# A nanobody against a DUF177 domain-containing protein

The target was a DUF177 domain-containing protein from Verrucomicrobiota: MKLNELKTILRSHPSAYPRFILPDGDQVAAHFHITEVGHVTKRFIDCGGTLHDKADTCLLGTYVADDVEHRLDAGTFAKILDLGAQVLPHDDLDVEVEYDCCVVAQYPVTTARVAGEQIELQLGEKHTDCLAKEKCGIDGEGCGSGETAETAAAPSCC

The starting nanobody, numbered sequentially along the chain: QVQLQESGGGLVQSGGSLRLSCAASRNIVSRALMGWYRQAPGNQRELVASIGAEDKTNYVDSVKGRFTISRDIAENTVYLQMNSLNPEDTAVYYCKGQWLDRGYLNEYWGKGTQVTVSS

The predicted pose of the binder on its target:
Amino acid sequence: MKLNELKTILRSHPSAYPRFILPDGDQVAAHFHITEVGHVTKRFIDCGGTLHDKADTCLLGTYVADDVEHRLDAGTFAKILDLGAQVLPHDDLDVEVEYDCCVVAQYPVTTARVAGEQIELQLGEKHTDCLAKEKCGIDGEGCGSGETAETAAAPSCC
Amino acid sequence: QVQLQESGGGLVQSGGSLRLSCAASRNIVSRALMGWYRQAPGNQRELVASIGAEDKTNYVDSVKGRFTISRDIAENTVYLQMNSLNPEDTAVYYCKGQWLDRGYLNEYWGKGTQVTVSS
Repeated sequence: MKLNELKTILRSHPSAYPRFILPDGDQVAAHFHITEVGHVTKRFIDCGGTLHDKADTCLLGTYVADDVEHRLDAGTFAKILDLGAQVLPHDDLDVEVEYDCCVVAQYPVTTARVAGEQIELQLGEKHTDCLAKEKCGIDGEGCGSGETAETAAAPSCC
Repeated sequence: QVQLQESGGGLVQSGGSLRLSCAASRNIVSRALMGWYRQAPGNQRELVASIGAEDKTNYVDSVKGRFTISRDIAENTVYLQMNSLNPEDTAVYYCKGQWLDRGYLNEYWGKGTQVTVSS
């Protein structure tokens, strides 16, 4: 989901309350804060020796404190995202959320759905892969880490 | 709390220039996203220009090349230099500052200054 799309949805429903839905269907605590609006770029050499020097995202830092009555409305969320003009090159960036449950993880925002007084922001999963499979001697078969039926269940944290 | 005070508005001929100032009562201009907004009668308030970290600026297309936002951190003041003014620039101009503090949005507006461009 692009940052401009997220801003548009938030501004269209300013009194609604955004909620992050984890890939397993659990939710980030309702009293979360957005503490960072960041520009993340990645520059790397892949396993075939090719330089890759851009993968740009808007990364939202989250934090859950002891202020359990706190609620972030969509209008305020949109204003927080506007602070990103200081560091972001543009609003046509994929949005990711950084969340600290058992481990710090980064989740793409995949879809947004208005549900009554809430905006449900579905978080997806990121997977590792090899970008140069033919150069690395890999067949290019499927996902790099492989999602198999025997994968362990996600930890119950948060 | 923070107070923002605009000054430098007035009546000017088409093609003329004005410089608006926004003085903050506390030392926030270095940390805040500072912006100038305007509101013409019957219209919504709109962003004109903003300045933030490392003096990164943004402008609405209708003022690019004519208006310049700048800041003086030592004087805790933000400026809007307006050149080549036309009657469509007539509006009340507002200063705004916004920043995060421990995940809470702080947002303050000035009271506005009138700019009137005569033909």

All structures and effects on binding described here were predicted by computation, and none was measured.

## CDR3 and CDR1 at the target helix

The first variant carried Gln98Ser in the binder's CDR3. Gln98 had hydrogen-bonded to the backbone of target Lys79 and rested against Leu83, both in a helix. The variant scored above the starting design and became the current lead. Ser98 lost the hydrogen bond and only grazed Leu83, so the contacts did not explain the gain. One possibility is that a long polar side chain fitted this spot poorly.

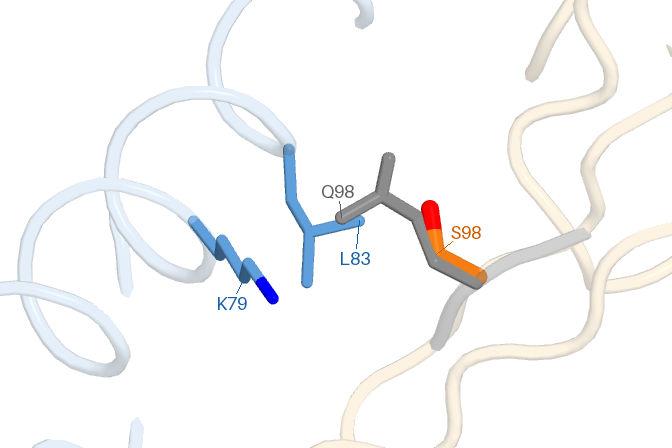
Gln98Ser near target Lys79 and Leu83, with the old side chain in gray, the new one in orange and the target's residues in blue. Here and below, any dashes link polar atoms that lie close in one sampled model; some don't hold up in repeat predictions, and the text doesn't count them.

Leu100Gly removed a CDR3 side chain that lay against target Ile80 and Leu83. The modelled interaction became far weaker, and Leu100 was kept. The variant could not be placed on the target with confidence. Glycine leaves nothing to cover those two hydrophobic residues and also loosens the backbone, and either effect could have contributed.

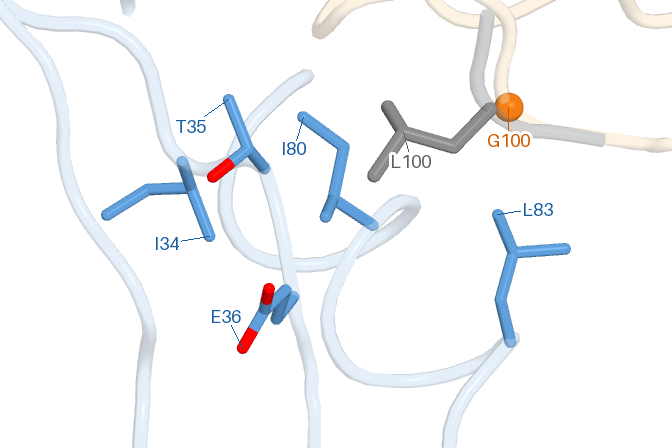
Leu100Gly, shown with target Thr35, Ile80 and Leu83.

In CDR1, binder Leu33 touched target Leu83 and Gln86. Its mutation, Leu33Asn, scored below the current lead. Asparagine still reached Gln86 but no longer met Leu83, which suggested that a polar amide was a poor substitute for leucine's nonpolar contact with the helix.

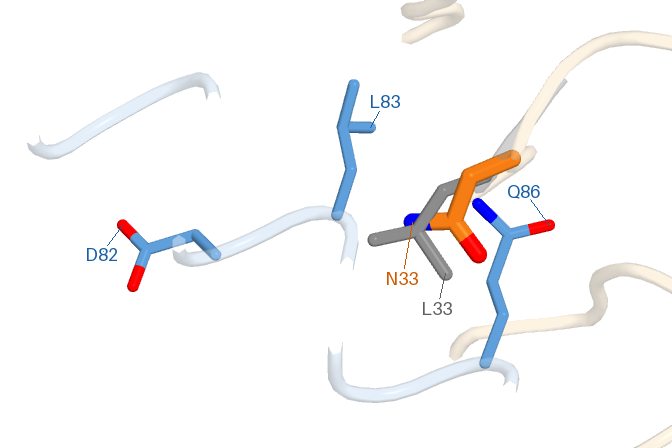
Leu33Asn beside target Asp82, Leu83 and Gln86.

## CDR3 at the target strands

Binder Gly103 made a backbone hydrogen bond to His33, in a strand of the target. With Gly103Ala, the modelled interaction was essentially unchanged, and the current lead stayed. The new methyl group touched His33 and binder Tyr104 picked up a contact with target His70, but the backbone hydrogen bond was no longer seen. These small gains and the loss may have cancelled.

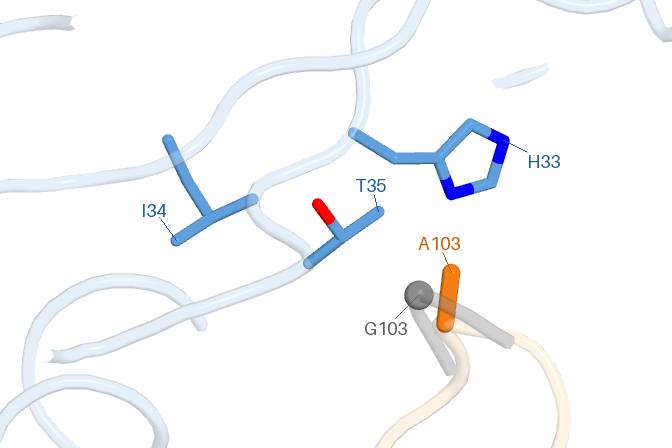
Gly103Ala next to target His33, Ile34 and Thr35.

Gly103Glu put a longer, acidic side chain on the same backbone that bonded to target His33. This variant scored below the current lead. Glu103 preserved the hydrogen bond and lay against His33, but it brought its negative charge close to target Asp67. Repulsion between the two carboxylates probably outweighed the added contact.

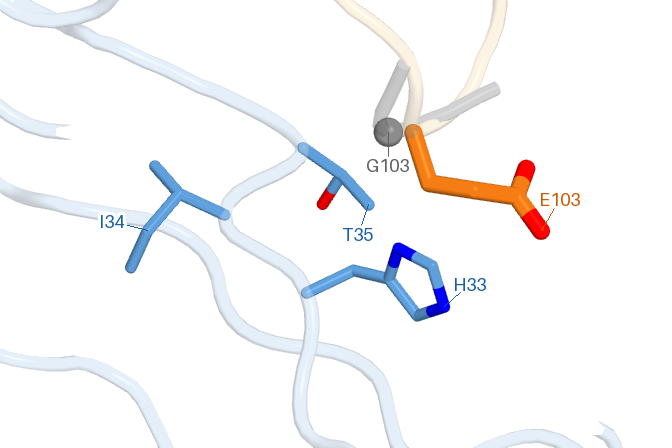
Gly103Glu with target His33, Ile34 and Thr35.

## The helix and its Lys79

Leu33Lys replaced the CDR1 leucine that touched target Leu83 and Gln86. The modelled interaction weakened. Lysine maintained both contacts, but binder Lys56 in CDR2 lost its hydrogen bonds to the backbone of target Ala85 and Leu88, along with its contact with Gln86. The cost seemed to be indirect, with the long, charged newcomer disturbing the neighbouring loop's hold on the end of the helix.

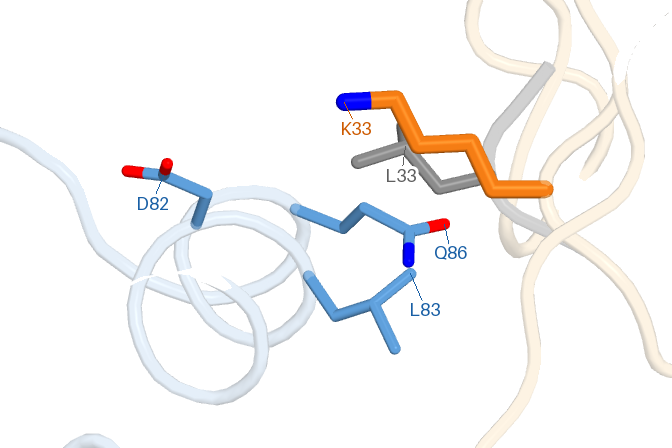
Leu33Lys alongside target Asp82, Leu83 and Gln86.

Glu107 in the binder's CDR3 lay along target Lys79 and formed a salt bridge with it. The Glu107Trp variant scored far below the current lead. No reliable binding arrangement emerged for it. Tryptophan cannot supply the negative charge that paired with the lysine, although its bulk could also have been responsible.

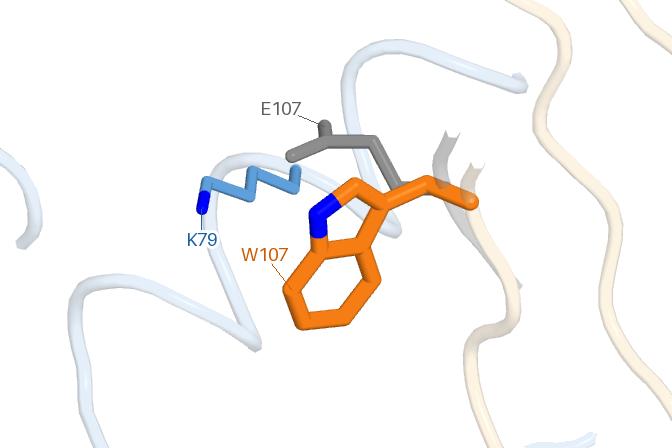
Glu107Trp and target Lys79.

## The surface around target His33

Gly103Leu placed a branched, nonpolar side chain where the binder had offered only a backbone hydrogen bond to target His33. The modelled interaction grew stronger, and this variant, carrying Ser98 and Leu103, became the current lead. Leucine retained the hydrogen bond while settling against both His33 and Tyr63. It appeared to offer what the earlier substitutions had not: the reach to meet a second aromatic ring, which alanine lacked, without glutamate's charge near Asp67.

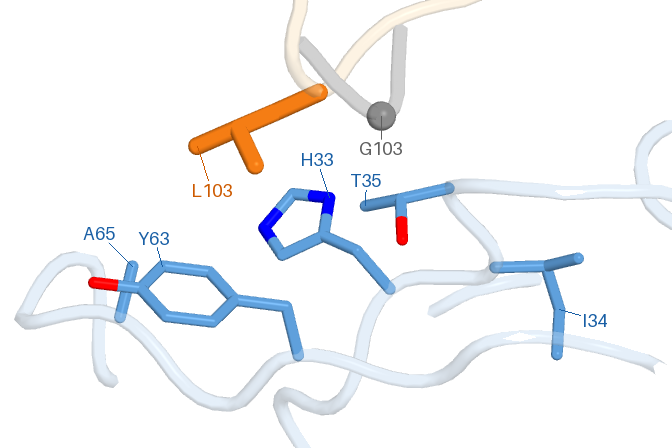
Gly103Leu among target His33, Thr35, Tyr63 and Ala65.

## The leucines facing target Leu83

Leu33Phe introduced an aromatic ring at the CDR1 position touching target Leu83 and Gln86. It scored below the current lead. Phenylalanine kept both partners and added Ala85, so lost contacts could not account for the result. The rigid ring may have fitted the space less comfortably. Leucine had now outscored a polar, a charged and an aromatic replacement, suggesting that both shape and chemistry mattered.

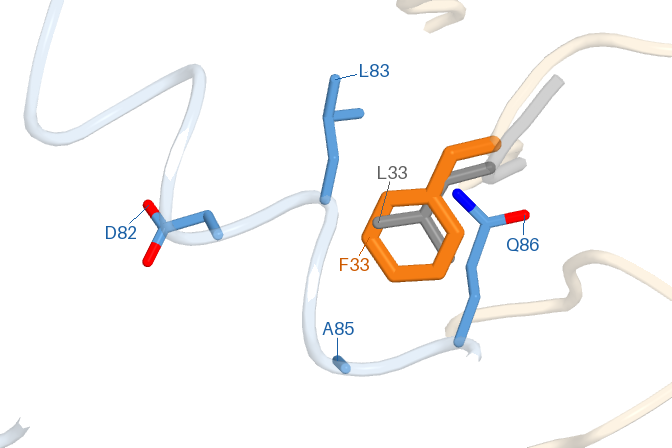
Leu33Phe against target Leu83, Ala85 and Gln86.

In the current lead, binder Leu100 spanned target Thr35 on the strand and Ile80 and Leu83 on the helix. Shortening it with Leu100Val made the modelled interaction much weaker. Valine touched only Leu83. Together with the glycine variant, this suggested that the position needed leucine's length to bridge strand and helix, and that being hydrophobic was not enough.

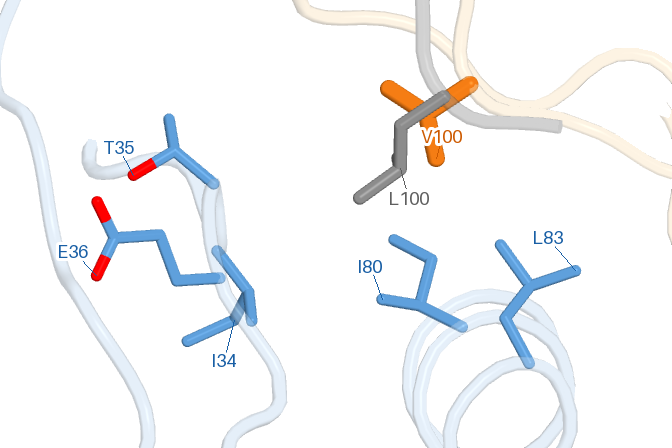
Leu100Val with target Thr35, Ile80 and Leu83.

## CDR2 and CDR3 along the helix

Gly52 in the binder's CDR2 made only glancing contact with target Gln86. Gly52Arg scored far below the current lead. Arginine lay against Ala85 and Gln86 and hydrogen-bonded to the backbone of both, while binder Leu105 gained a contact with target Leu83. However, binder Ala53 lost its backbone hydrogen bond to Gln86, and Lys56 lost both its bond to Ala85 and its contact with Gln86. The large side chain probably made its own contacts by displacing a better-fitting set.

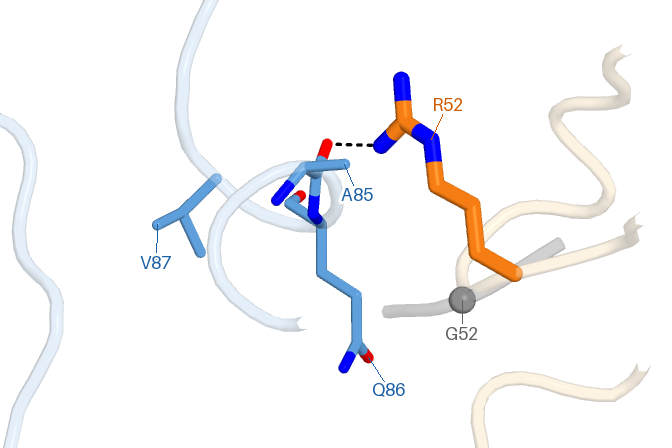
Gly52Arg near target Ala85, Gln86 and Val87.

Ser98Leu enlarged the CDR3 residue that only brushed target Leu83. The variant scored above the current lead and took its place, now carrying Leu98 and Leu103. The new leucine nestled against Leu83 and Lys79, whose side chain is nonpolar for most of its length. Since serine had already outscored glutamine, size alone was an unlikely explanation. The site seemed to reward filling when the side chain was hydrophobic.

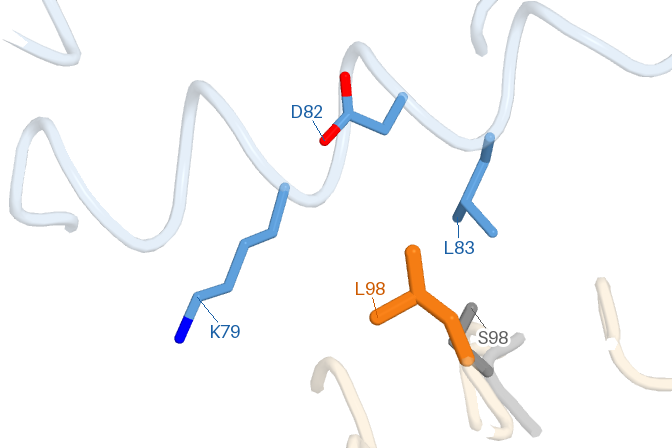
Ser98Leu beside target Lys79, Asp82 and Leu83.

Leu98Pro then exchanged that leucine, with its contacts to target Lys79 and Leu83, for proline. The modelled interaction weakened sharply, and Leu98 stayed. The prediction gave no dependable placement of the binder. Because the small serine had been tolerated, lost bulk was probably not the whole cause. Proline restricts the backbone and lacks an amide hydrogen, so it may have distorted the base of CDR3.

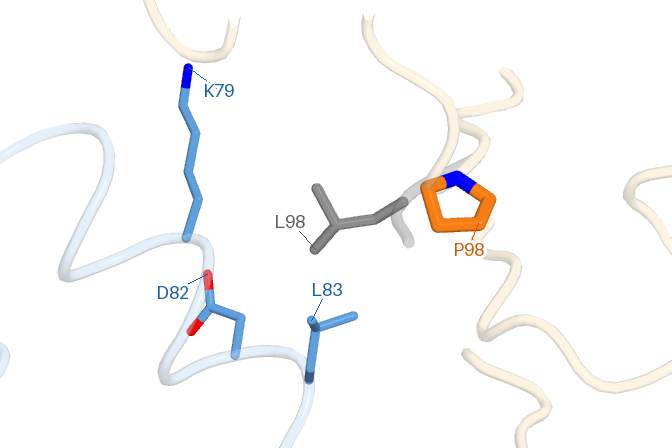
Leu98Pro laid onto the earlier design's pose, with target Lys79, Asp82 and Leu83.

Gly52Leu tested an uncharged side chain at the CDR2 glycine that skimmed target Gln86. It scored far below the current lead. Leu52 touched Ala85 and Gln86, but binder Leu33 came away from both Leu83 and Gln86, and Ala53 again lost its hydrogen bond. Two chemically different side chains had disrupted the same region, which pointed to a lack of room. Glycine probably allowed the binder to sit close to the helix.

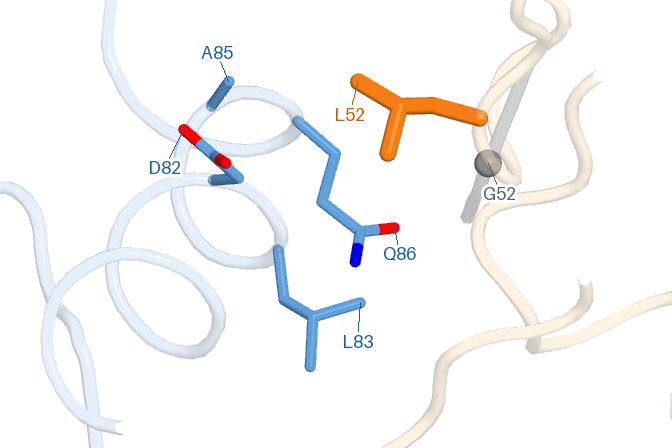
Gly52Leu near target Leu83, Ala85 and Gln86.

## CDR3 beside target Asp67

Binder Tyr104 rested on target His33 and hydrogen-bonded to Asp67 in a nearby loop. With Tyr104Gly, the modelled interaction became much weaker. Glycine made no consistent contact with the target, and the neighbouring Leu103 lost both its hydrogen bond and its packing with His33. The tyrosine therefore seemed to hold this stretch of CDR3 in position as well as making contacts of its own.

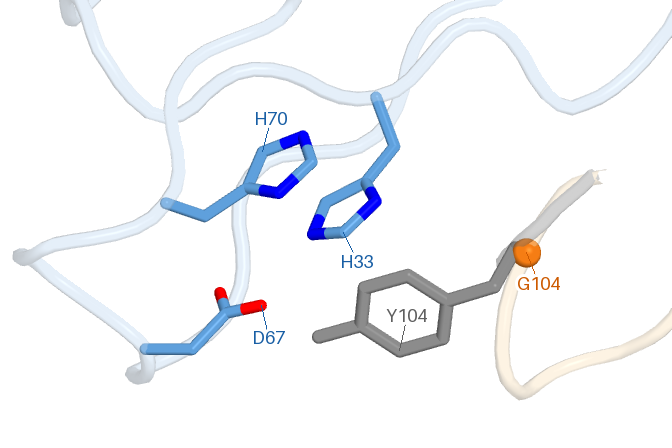
Tyr104Gly with target His33, Asp67 and His70.

## What this target wants from a binder

The best design overall carried Gln98Leu and Gly103Leu. It scored far above the starting nanobody, and its interface was predicted with confidence.

Its sequence was: QVQLQESGGGLVQSGGSLRLSCAASRNIVSRALMGWYRQAPGNQRELVASIGAEDKTNYVDSVKGRFTISRDIAENTVYLQMNSLNPEDTAVYYCKGLWLDRLYLNEYWGKGTQVTVSS

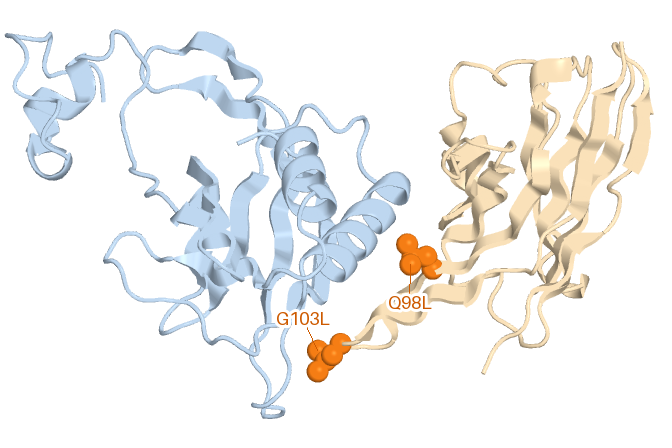
The final complex, with the target in pale blue, the binder in pale orange and the side chains that differ from the start as orange spheres.

The predictions favored medium-sized, nonpolar side chains over the target's helix and adjoining strands. Binder Leu33, Leu98 and Leu100 converged on target Leu83, with Leu100 also reaching Ile80 and Thr35, while Leu103 covered target His33 and Tyr63. Binder Leu105 lay on target Thr76, Lys79 and Ile80, although it was never mutated.

Around these leucines, the predictions favored keeping an acidic residue at binder position 107 for target Lys79, and tyrosine at 104 for target His33 and Asp67. They also favored glycine at 52, apparently leaving CDR2 room to bond with the end of the helix. In the best design, binder Ala53 hydrogen-bonded to target Gln86, Lys56 to the backbone of Ala85 and Leu88, and Asn58 to the backbone of Ala85.

On the binder, the predictions disfavored bulk at 52, a shorter side chain at 100, proline at 98, negative charge at 103, glycine at 104, tryptophan at 107, and asparagine, lysine or phenylalanine at 33. Added contacts did not guarantee a stronger modelled interaction, particularly when neighbouring residues lost theirs.